The target is a bacterial DUF3088 domain-containing protein.

Target sequence: MAAKDRLFVLDIDYADPAFAPRRFYCKDSVTVEGLLALFPERAGHIELVRVPWPRPRAAVVEALGEANQNLPALAFAEGGFANDIEAVLAALHTRHGFPERHP

Starting nanobody, numbered sequentially along the chain: QVQLVESGGGLVQTGGSLRLSCAASGRTSSIKGMGWFRQAPGKEREFVSSIKWSDGTTFYANSVKGRFTISRDNAKNTVYLQMNSLKAEDTAVYYCAASPFQVPYVEYERDFYYWGQGTQVTVSS

Computed backbone of the complex, before any changes:
Amino acid sequence: MAAKDRLFVLDIDYADPAFAPRRFYCKDSVTVEGLLALFPERAGHIELVRVPWPRPRAAVVEALGEANQNLPALAFAEGGFANDIEAVLAALHTRHGFPERHP
Amino acid sequence: QVQLVESGGGLVQTGGSLRLSCAASGRTSSIKGMGWFRQAPGKEREFVSSIKWSDGTTFYANSVKGRFTISRDNAKNTVYLQMNSLKAEDTAVYYCAASPFQVPYVEYERDFYYWGQGTQVTVSS
């Protein structure tokens, strides 16, 4: 099986102890997961990895390093990554054919 | 939403020099690297040189090493390509390009998302 790009997102519906008892979602993680849900043929070439909110985010640290734990992030199969929403959306477009975000 | 504008192209004799400039504007905080590609008539676009924004690491195609130097102006989101010892085979449209991606080698065309319109460099004997 060929290696896939891996898309790391925060789990939907998480707690932050600084704001207990409130529950949250990450707007950017929801955006990219929504794209995967709406374009399943393209999404099939990407491994989706859902990550619990608390740091350290072990799967992300292992893939991208301790300094690069912001999510969503796309790890490229051949090395390298995008880990801000603009870069992630650009990479989804150029590497996997998703439409671009309307300006 | 990054715009790239090249300048400095023109006609030069073999052995001569030119300096290309590329200014980035718009959402420049998204830029992680910038560089130059070129396309000669009838050929595919090829990598020339790039610079990684985070640490200033530079990359060069083998065909230009020792003759071309890439640099940047930290304050102006501008990169320069100093082209020395120019040869007829350097004749091409030179494109500035920018990458929003954190990649170990900023030299593969697919990693460059933003592109300028190109500037012509013609080297005559």
């Amino acid at each position: 099986m060929a290696a896939k790009d891996r898309l790391f997102v925060l789990d939907i519906d998480y707690a932050d102890p600084a704001f207990a008892p409130r529950r949250f979602y990450c707007k950017d993680s929801v955006t990219v997961e929504g794209l995967l849900a709406l374009f399943p043929e393209r999404a099939g070439h990407i491994e989706l990895v859902r990550v619990p909110w608390p740091r350290p985010r072990a799967a992300v640290v292992e893939a991208l390093g301790e300094a690069n734990q912001n999510l969503p992030a796309l790890a490229f199969a051949e090395g390298g990554f995008a880990n801000d929403i603009e870069a992630v959306l650009a990479a989804l477009h150029t590497r996997h054919g998703f439409p671009e975000r309307h300006p | 939403q990054v715009q790239l504008v090249e300048s400095g192209g023109g006609l030069v004799q073999t052995g001569g020099s030119l300096r290309l400039s590329c200014a980035a504007s718009g959402r420049t905080s998204s830029i992680k690297g910038m560089g130059w590609f070129r396309q000669a008539p009838g050929k595919e676009r090829e990598f020339v040189s790039s610079i990684k924004w985070s640490d200033g690491t530079t990359f060069y195609a083998n065909s230009v090493k020792g003759r071309f130097t890439i640099s940047r102006d930290n304050a102006k989101n501008t990169v320069y390509l100093q082209m020395n010892s120019l040869k007829a085979e350097d004749t091409a449209v030179y494109y500035c390009a920018a990458s929003p991606f954190q990649v170990p080698y900023v030299e593969y065309e697919r990693d460059f998302y933003y592109w300028g319109q190109g500037t012509q460099v013609t080297v005559s004997s």

All structures and binding effects described here come from computation, and however plausible they seem, none has been measured.

## Variant 1

The nanobody receives Q102->G + V103->T + R110->E in its CDR3 loop. Q102 lies against target F81, sharing a backbone hydrogen bond with it, and V103 touches target F76. R110 forms a salt bridge with target E78, near the like-charged R95.

Predicted binding is sharply reduced, and no reliable pose emerges. Glycine may loosen the backbone, threonine adds polarity beside an aromatic ring, and glutamate could repel target E78. Any of these might be responsible.

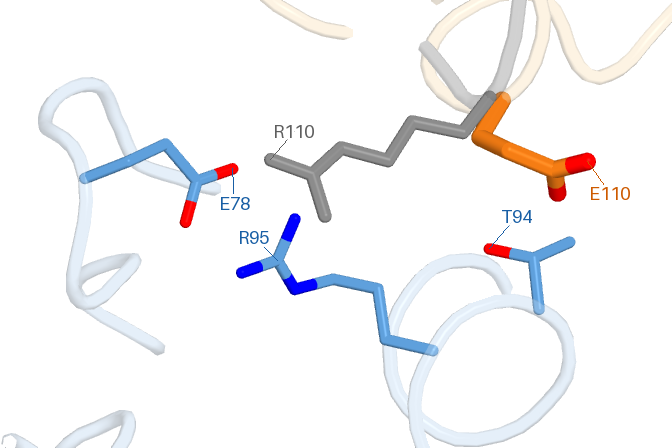
R110->E overlaid on the parent pose near target E78, T94 and R95, with the old side chain gray, the new one orange and target residues blue. The close-ups each come from a single predicted structure, whose polar contacts are dashed; the text goes by what most predictions agree on, which may be fewer bonds.

## Variant 2

Next comes P100->A + Q102->G + Y113->D. Binder P100 rests on target A87 and Q102 pairs with target F81, while Y113 covers target A90 and T94 and hydrogen-bonds to target E100.

This variant ranks far lower, with its placement uncertain. Each swap removes packing surface, and aspartate would bring negative charge toward target E100. Glycine at 102 recurs, though never on its own.

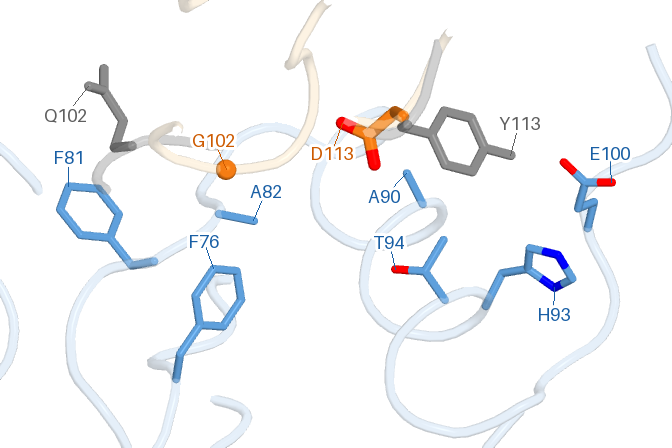
Y113->D and Q102->G overlaid on the parent pose, with target F81, A90, T94 and E100.

## Variant 3

F101->V changes the CDR3 residue that spans a hydrophobic patch formed by target F76, A82, A87, A90 and A91.

The swap is computed to be strongly unfavorable, leaving no dependable pose. Valine is nonpolar but short and branched near the backbone, so it probably cannot reach across the patch.

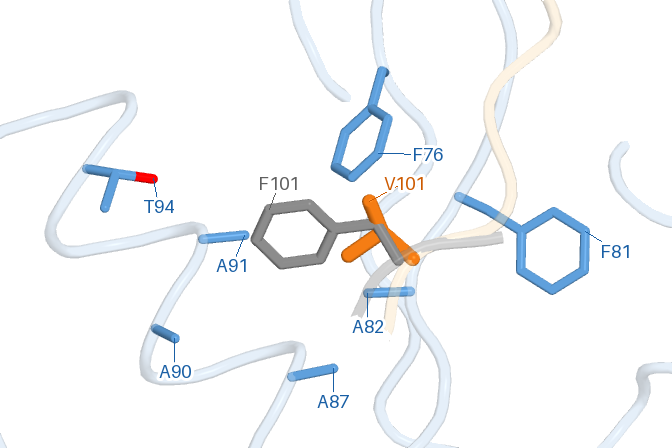
F101->V beside target F76, A82, A87, A90 and A91.

## Variant 4

In CDR1, R27->S replaces an arginine that leans on target E86 and forms a salt bridge with it.

Predicted binding is essentially unchanged, and the parent sequence stays. Serine only grazes E86, which suggests that the bridge adds little. Exposed charge pairs often do, since water competes for both partners.

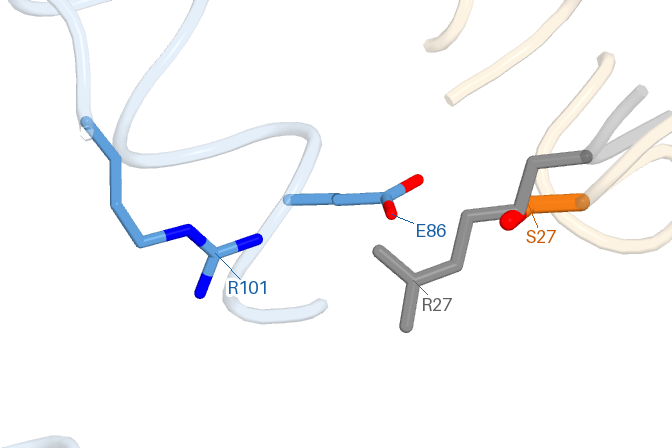
R27->S near target E86 and R101.

## Variant 5

This variant carries K32->F + D111->P + Y113->H. K32 in CDR1 makes a salt bridge with target D84. In CDR3, D111 sits near the like-charged target E78, and Y113 contacts target A90, T94 and E100.

The modelled interface deteriorates badly, and the nanobody has no clear placement. Any relief of repulsion at 111 may be outweighed by the lost bridge, proline's constraint on the loop or histidine's shorter reach.

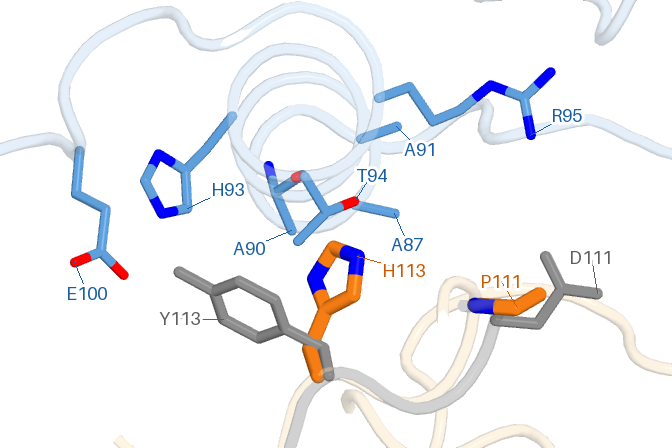
Y113->H and D111->P overlaid on the parent pose, with target A90, T94, R95 and E100.

## Variant 6

F101->M alters the binder residue lying over target F76, A82, A87, A90 and A91.

The nanobody is predicted to bind more tightly, and this becomes the parent sequence. M101 keeps F76, A90 and A91, while binder R110 gains packing against target T94 and R95 and a backbone hydrogen bond to T94. Methionine is longer than valine and more flexible than phenylalanine, so it may fill the patch while letting the loop settle.

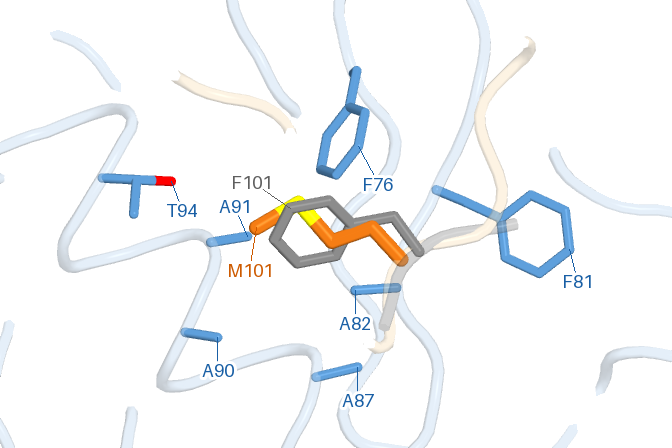
F101->M among target F76, A82, A87, A90 and A91.

## Variant 7

P100->I + Q102->Y changes both neighbors of binder M101. The proline touches target A87, and the glutamine packs and pairs backbones with target F81.

Predicted binding is improved, and both swaps are carried forward. I100 reaches target E86 as well as A87, and Y102 preserves the packing and hydrogen bond with F81. Broader helix coverage or aromatic contact could explain the gain, but the two are not separated.

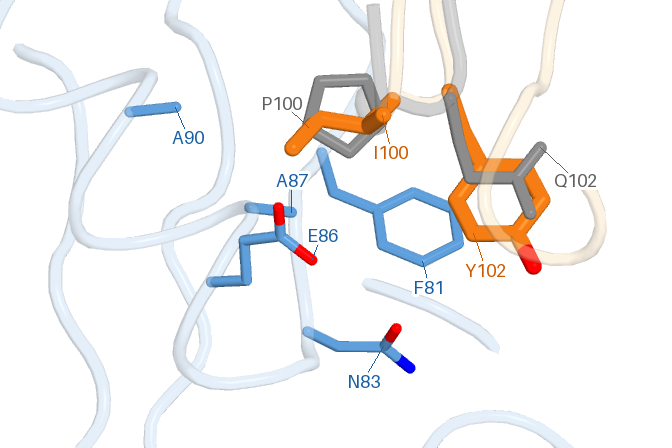
Q102->Y and P100->I with target F81, E86, A87 and A90.

## Variant 8

The swaps are M101->D + R110->S + Y114->F, all in CDR3. M101 covers target F76, A90 and A91, and R110 engages target E78, T94 and R95. In the parent sequence, Y114 hydrogen-bonds to target E86.

The combination ranks much lower and yields no trustworthy pose. Burying aspartate in a nonpolar patch is probably costly, but serine also forfeits the salt bridge to E78, and phenylalanine lacks tyrosine's hydroxyl.

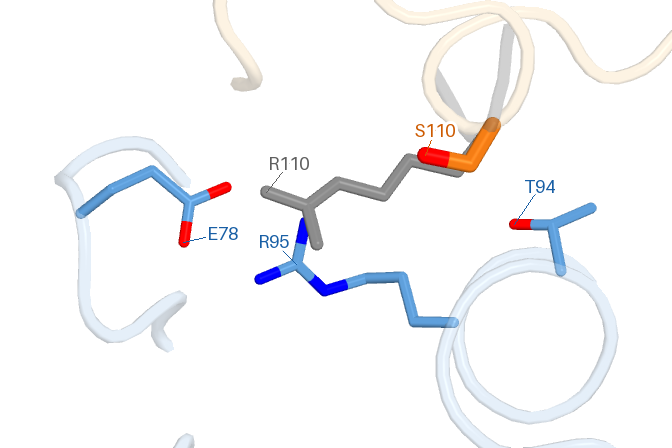
R110->S overlaid on the parent pose beside target E78, T94 and R95.

## Variant 9

K52->R + P104->V pairs a CDR2 position that has no lasting target contact with a CDR3 proline resting on target G79.

The ranking hardly moves, so neither swap is kept. R52 finds no steady partner, and V104 touches G79 as proline does. Either compact nonpolar residue appears to suit this spot.

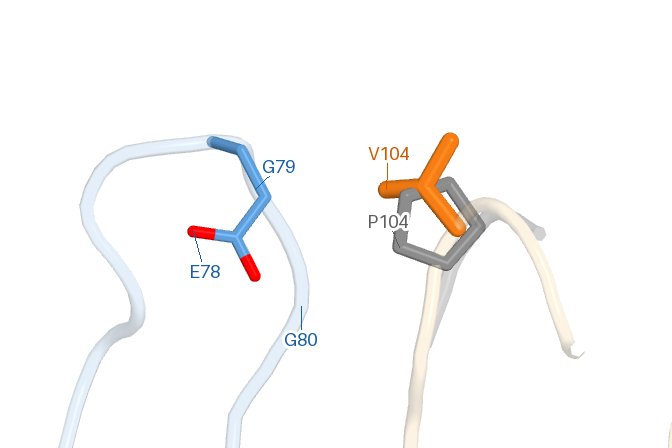
P104->V next to target E78, G79 and G80.

## Variant 10

Here the nanobody takes P104->V + Y105->E + E107->T. Of these CDR3 residues, only P104 touches the target consistently, at G79.

The set is computed to be favorable, and all of it enters the parent sequence. V104 stays on G79, E105 and T107 make no stable contact, and binder D111 is no longer close to target E78. Since valine gives no gain in variant 9, the other swaps may help by reshaping the loop and easing that repulsion. Their direct contacts offer no explanation.

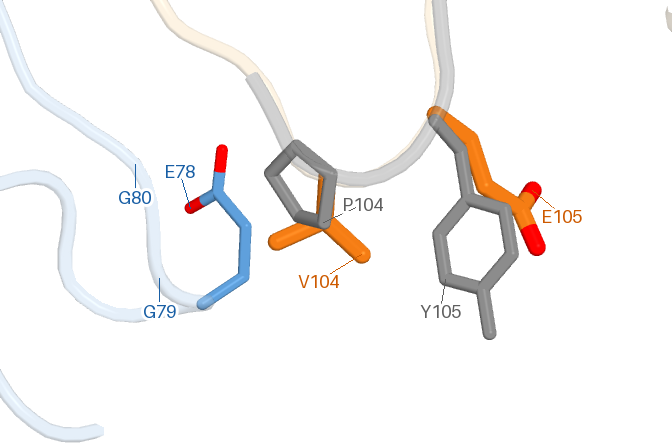
P104->V and Y105->E near target E78, G79 and G80.

## Variant 11

With I100->F + E105->Y + V106->S, the swaps fall on an isoleucine now touching target E86, A87 and A90, and on two loop residues without steady target contacts.

Much weaker binding is predicted, and the pose is unresolved. A rigid ring may be too bulky against the target helix, although the other swaps could disturb the loop's shape.

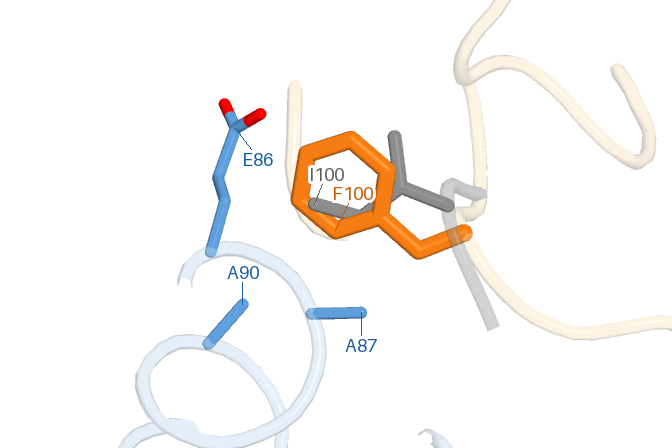
I100->F overlaid on the parent pose against target E86, A87 and A90.

## Variant 12

V103->Q replaces the small nonpolar CDR3 side chain that sits against target F76.

Predicted binding falls steeply. Q103 merely brushes target F76 and G80, and packing is lost between binder I100 and target A90, binder R110 and target T94, and binder Y113 and target E100. A longer, polar side chain seems to fit poorly here and to unseat other parts of the loop.

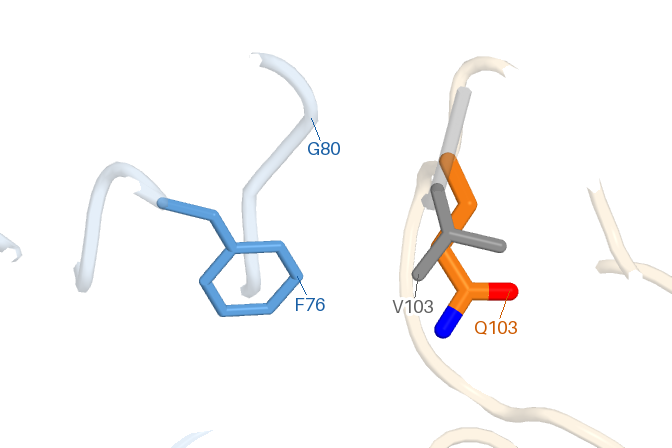
V103->Q beside target F76 and G80.

## Variant 13

R27->K + K52->R exchanges basic residues in CDR1 and CDR2. R27 forms a salt bridge with target E86, whereas K52 has no regular partner.

This ranks about level with the parent sequence, which is retained. K27 scarcely meets E86 and R52 remains unengaged, again suggesting that the bridge is dispensable.

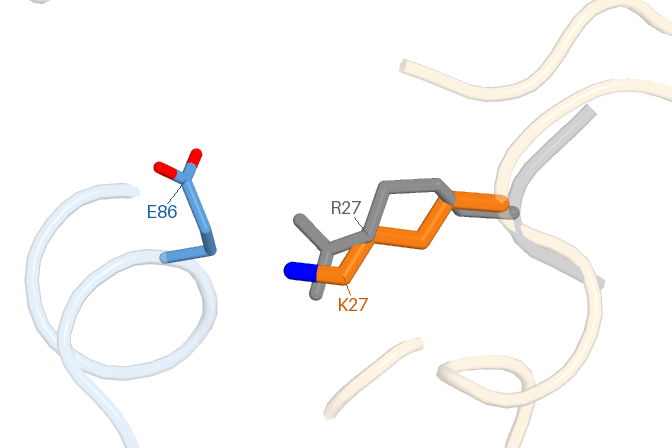
R27->K near target E86.

## Variant 14

The nanobody now receives R27->N + I100->F + Y102->I. R27 pairs with target E86, I100 lies along target E86, A87 and A90, and Y102 packs and hydrogen-bonds with target F81.

The modelled interface deteriorates severely, with no convincing pose. Position 27 tolerates other swaps, so suspicion falls on CDR3. Phenylalanine at 100 is shared with variant 11, but removing the ring at 102 could also matter.

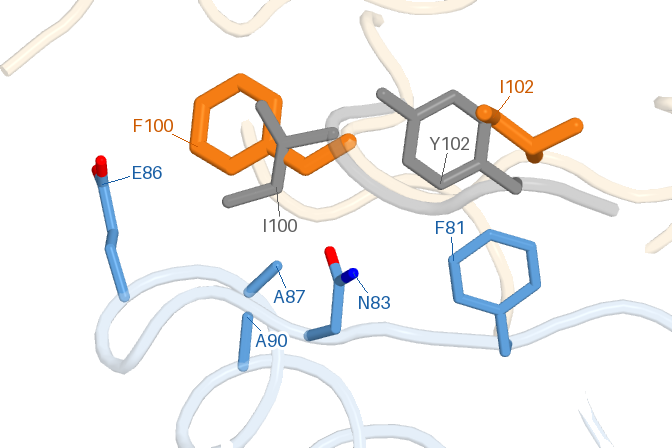
Y102->I and I100->F overlaid on the parent pose, with target F81, E86, A87 and A90.

## Variant 15

R27->K is tested alone, at the binder's salt bridge to target E86.

Predicted binding holds steady, and the parent sequence keeps its arginine. This time K27 does form the bridge. Similar outcomes with and without it imply that it contributes little.

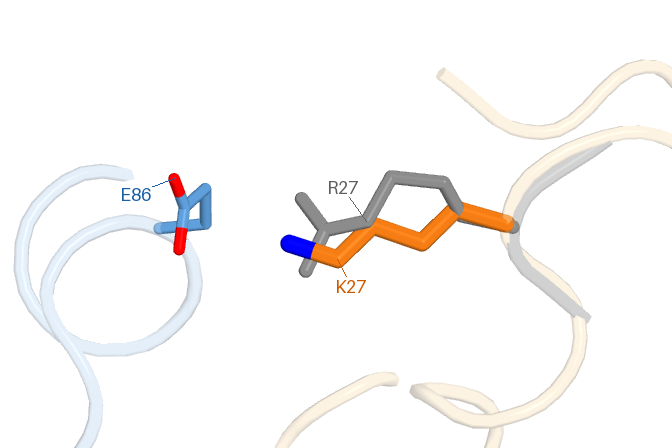
R27->K with target E86.

## Variant 16

I100->L + V103->I + Y114->W makes conservative swaps in CDR3. I100 contacts target E86, A87 and A90, V103 meets target F76, and Y114 hydrogen-bonds to target E86.

The variant is predicted to bind far more weakly, and its pose is unreliable. Shifted branching at 100, extra bulk at 103 or a larger ring without a hydroxyl at 114 could each spoil a close fit.

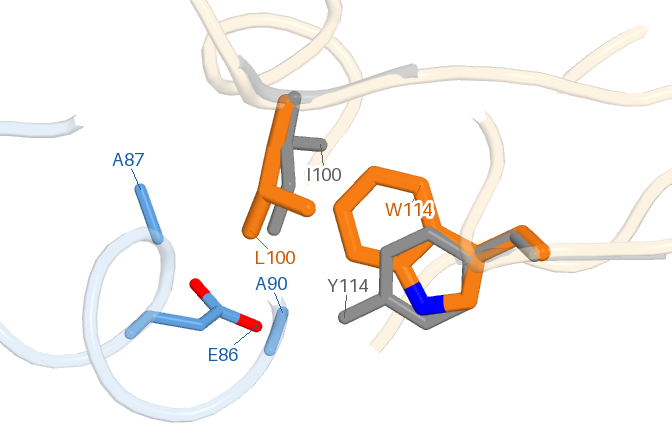
I100->L and Y114->W near target E86, A87 and A90.

## The resulting design

Variant 10 is the best overall, ranking far above the start with a confidently predicted interface. It carries P100->I + F101->M + Q102->Y + P104->V + Y105->E + E107->T.

Its sequence is: QVQLVESGGGLVQTGGSLRLSCAASGRTSSIKGMGWFRQAPGKEREFVSSIKWSDGTTFYANSVKGRFTISRDNAKNTVYLQMNSLKAEDTAVYYCAASIMYVVEVTYERDFYYWGQGTQVTVSS

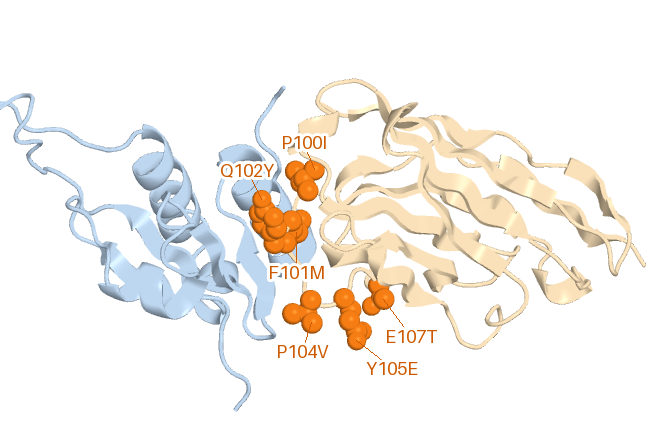
The whole final complex, with the target pale blue, the binder pale orange and side chains that differ from the start as orange spheres.

## What this target wants

The predictions favor a CDR3 loop that covers the nonpolar surface between target F76 and the helix bearing A87, A90 and A91. Single swaps give the clearest evidence. Binder position 101 favors a long, flexible hydrophobic side chain, with methionine ahead of phenylalanine and valine far behind. Position 103 favors compact valine over glutamine.

Around this core, the predictions favor isoleucine at binder 100 together with tyrosine at 102, whose backbone pairs with target F81. The best design also keeps R110 against target E78 and T94, Y113 against target A90 and E100, and Y114 bonded to target E86, though none is tested alone. Binder E105 and T107, introduced with V104, may help indirectly. Binder positions 27 and 52 appear tolerant, and 104 accepts proline or valine.

The predictions argue against a short side chain at binder 101 or a long polar one at 103. Less certainly, because these come only in combination, they disfavor charge at 101, phenylalanine at 100, glycine at 102, and replacing the arginine at 110 or the tyrosines at 113 and 114.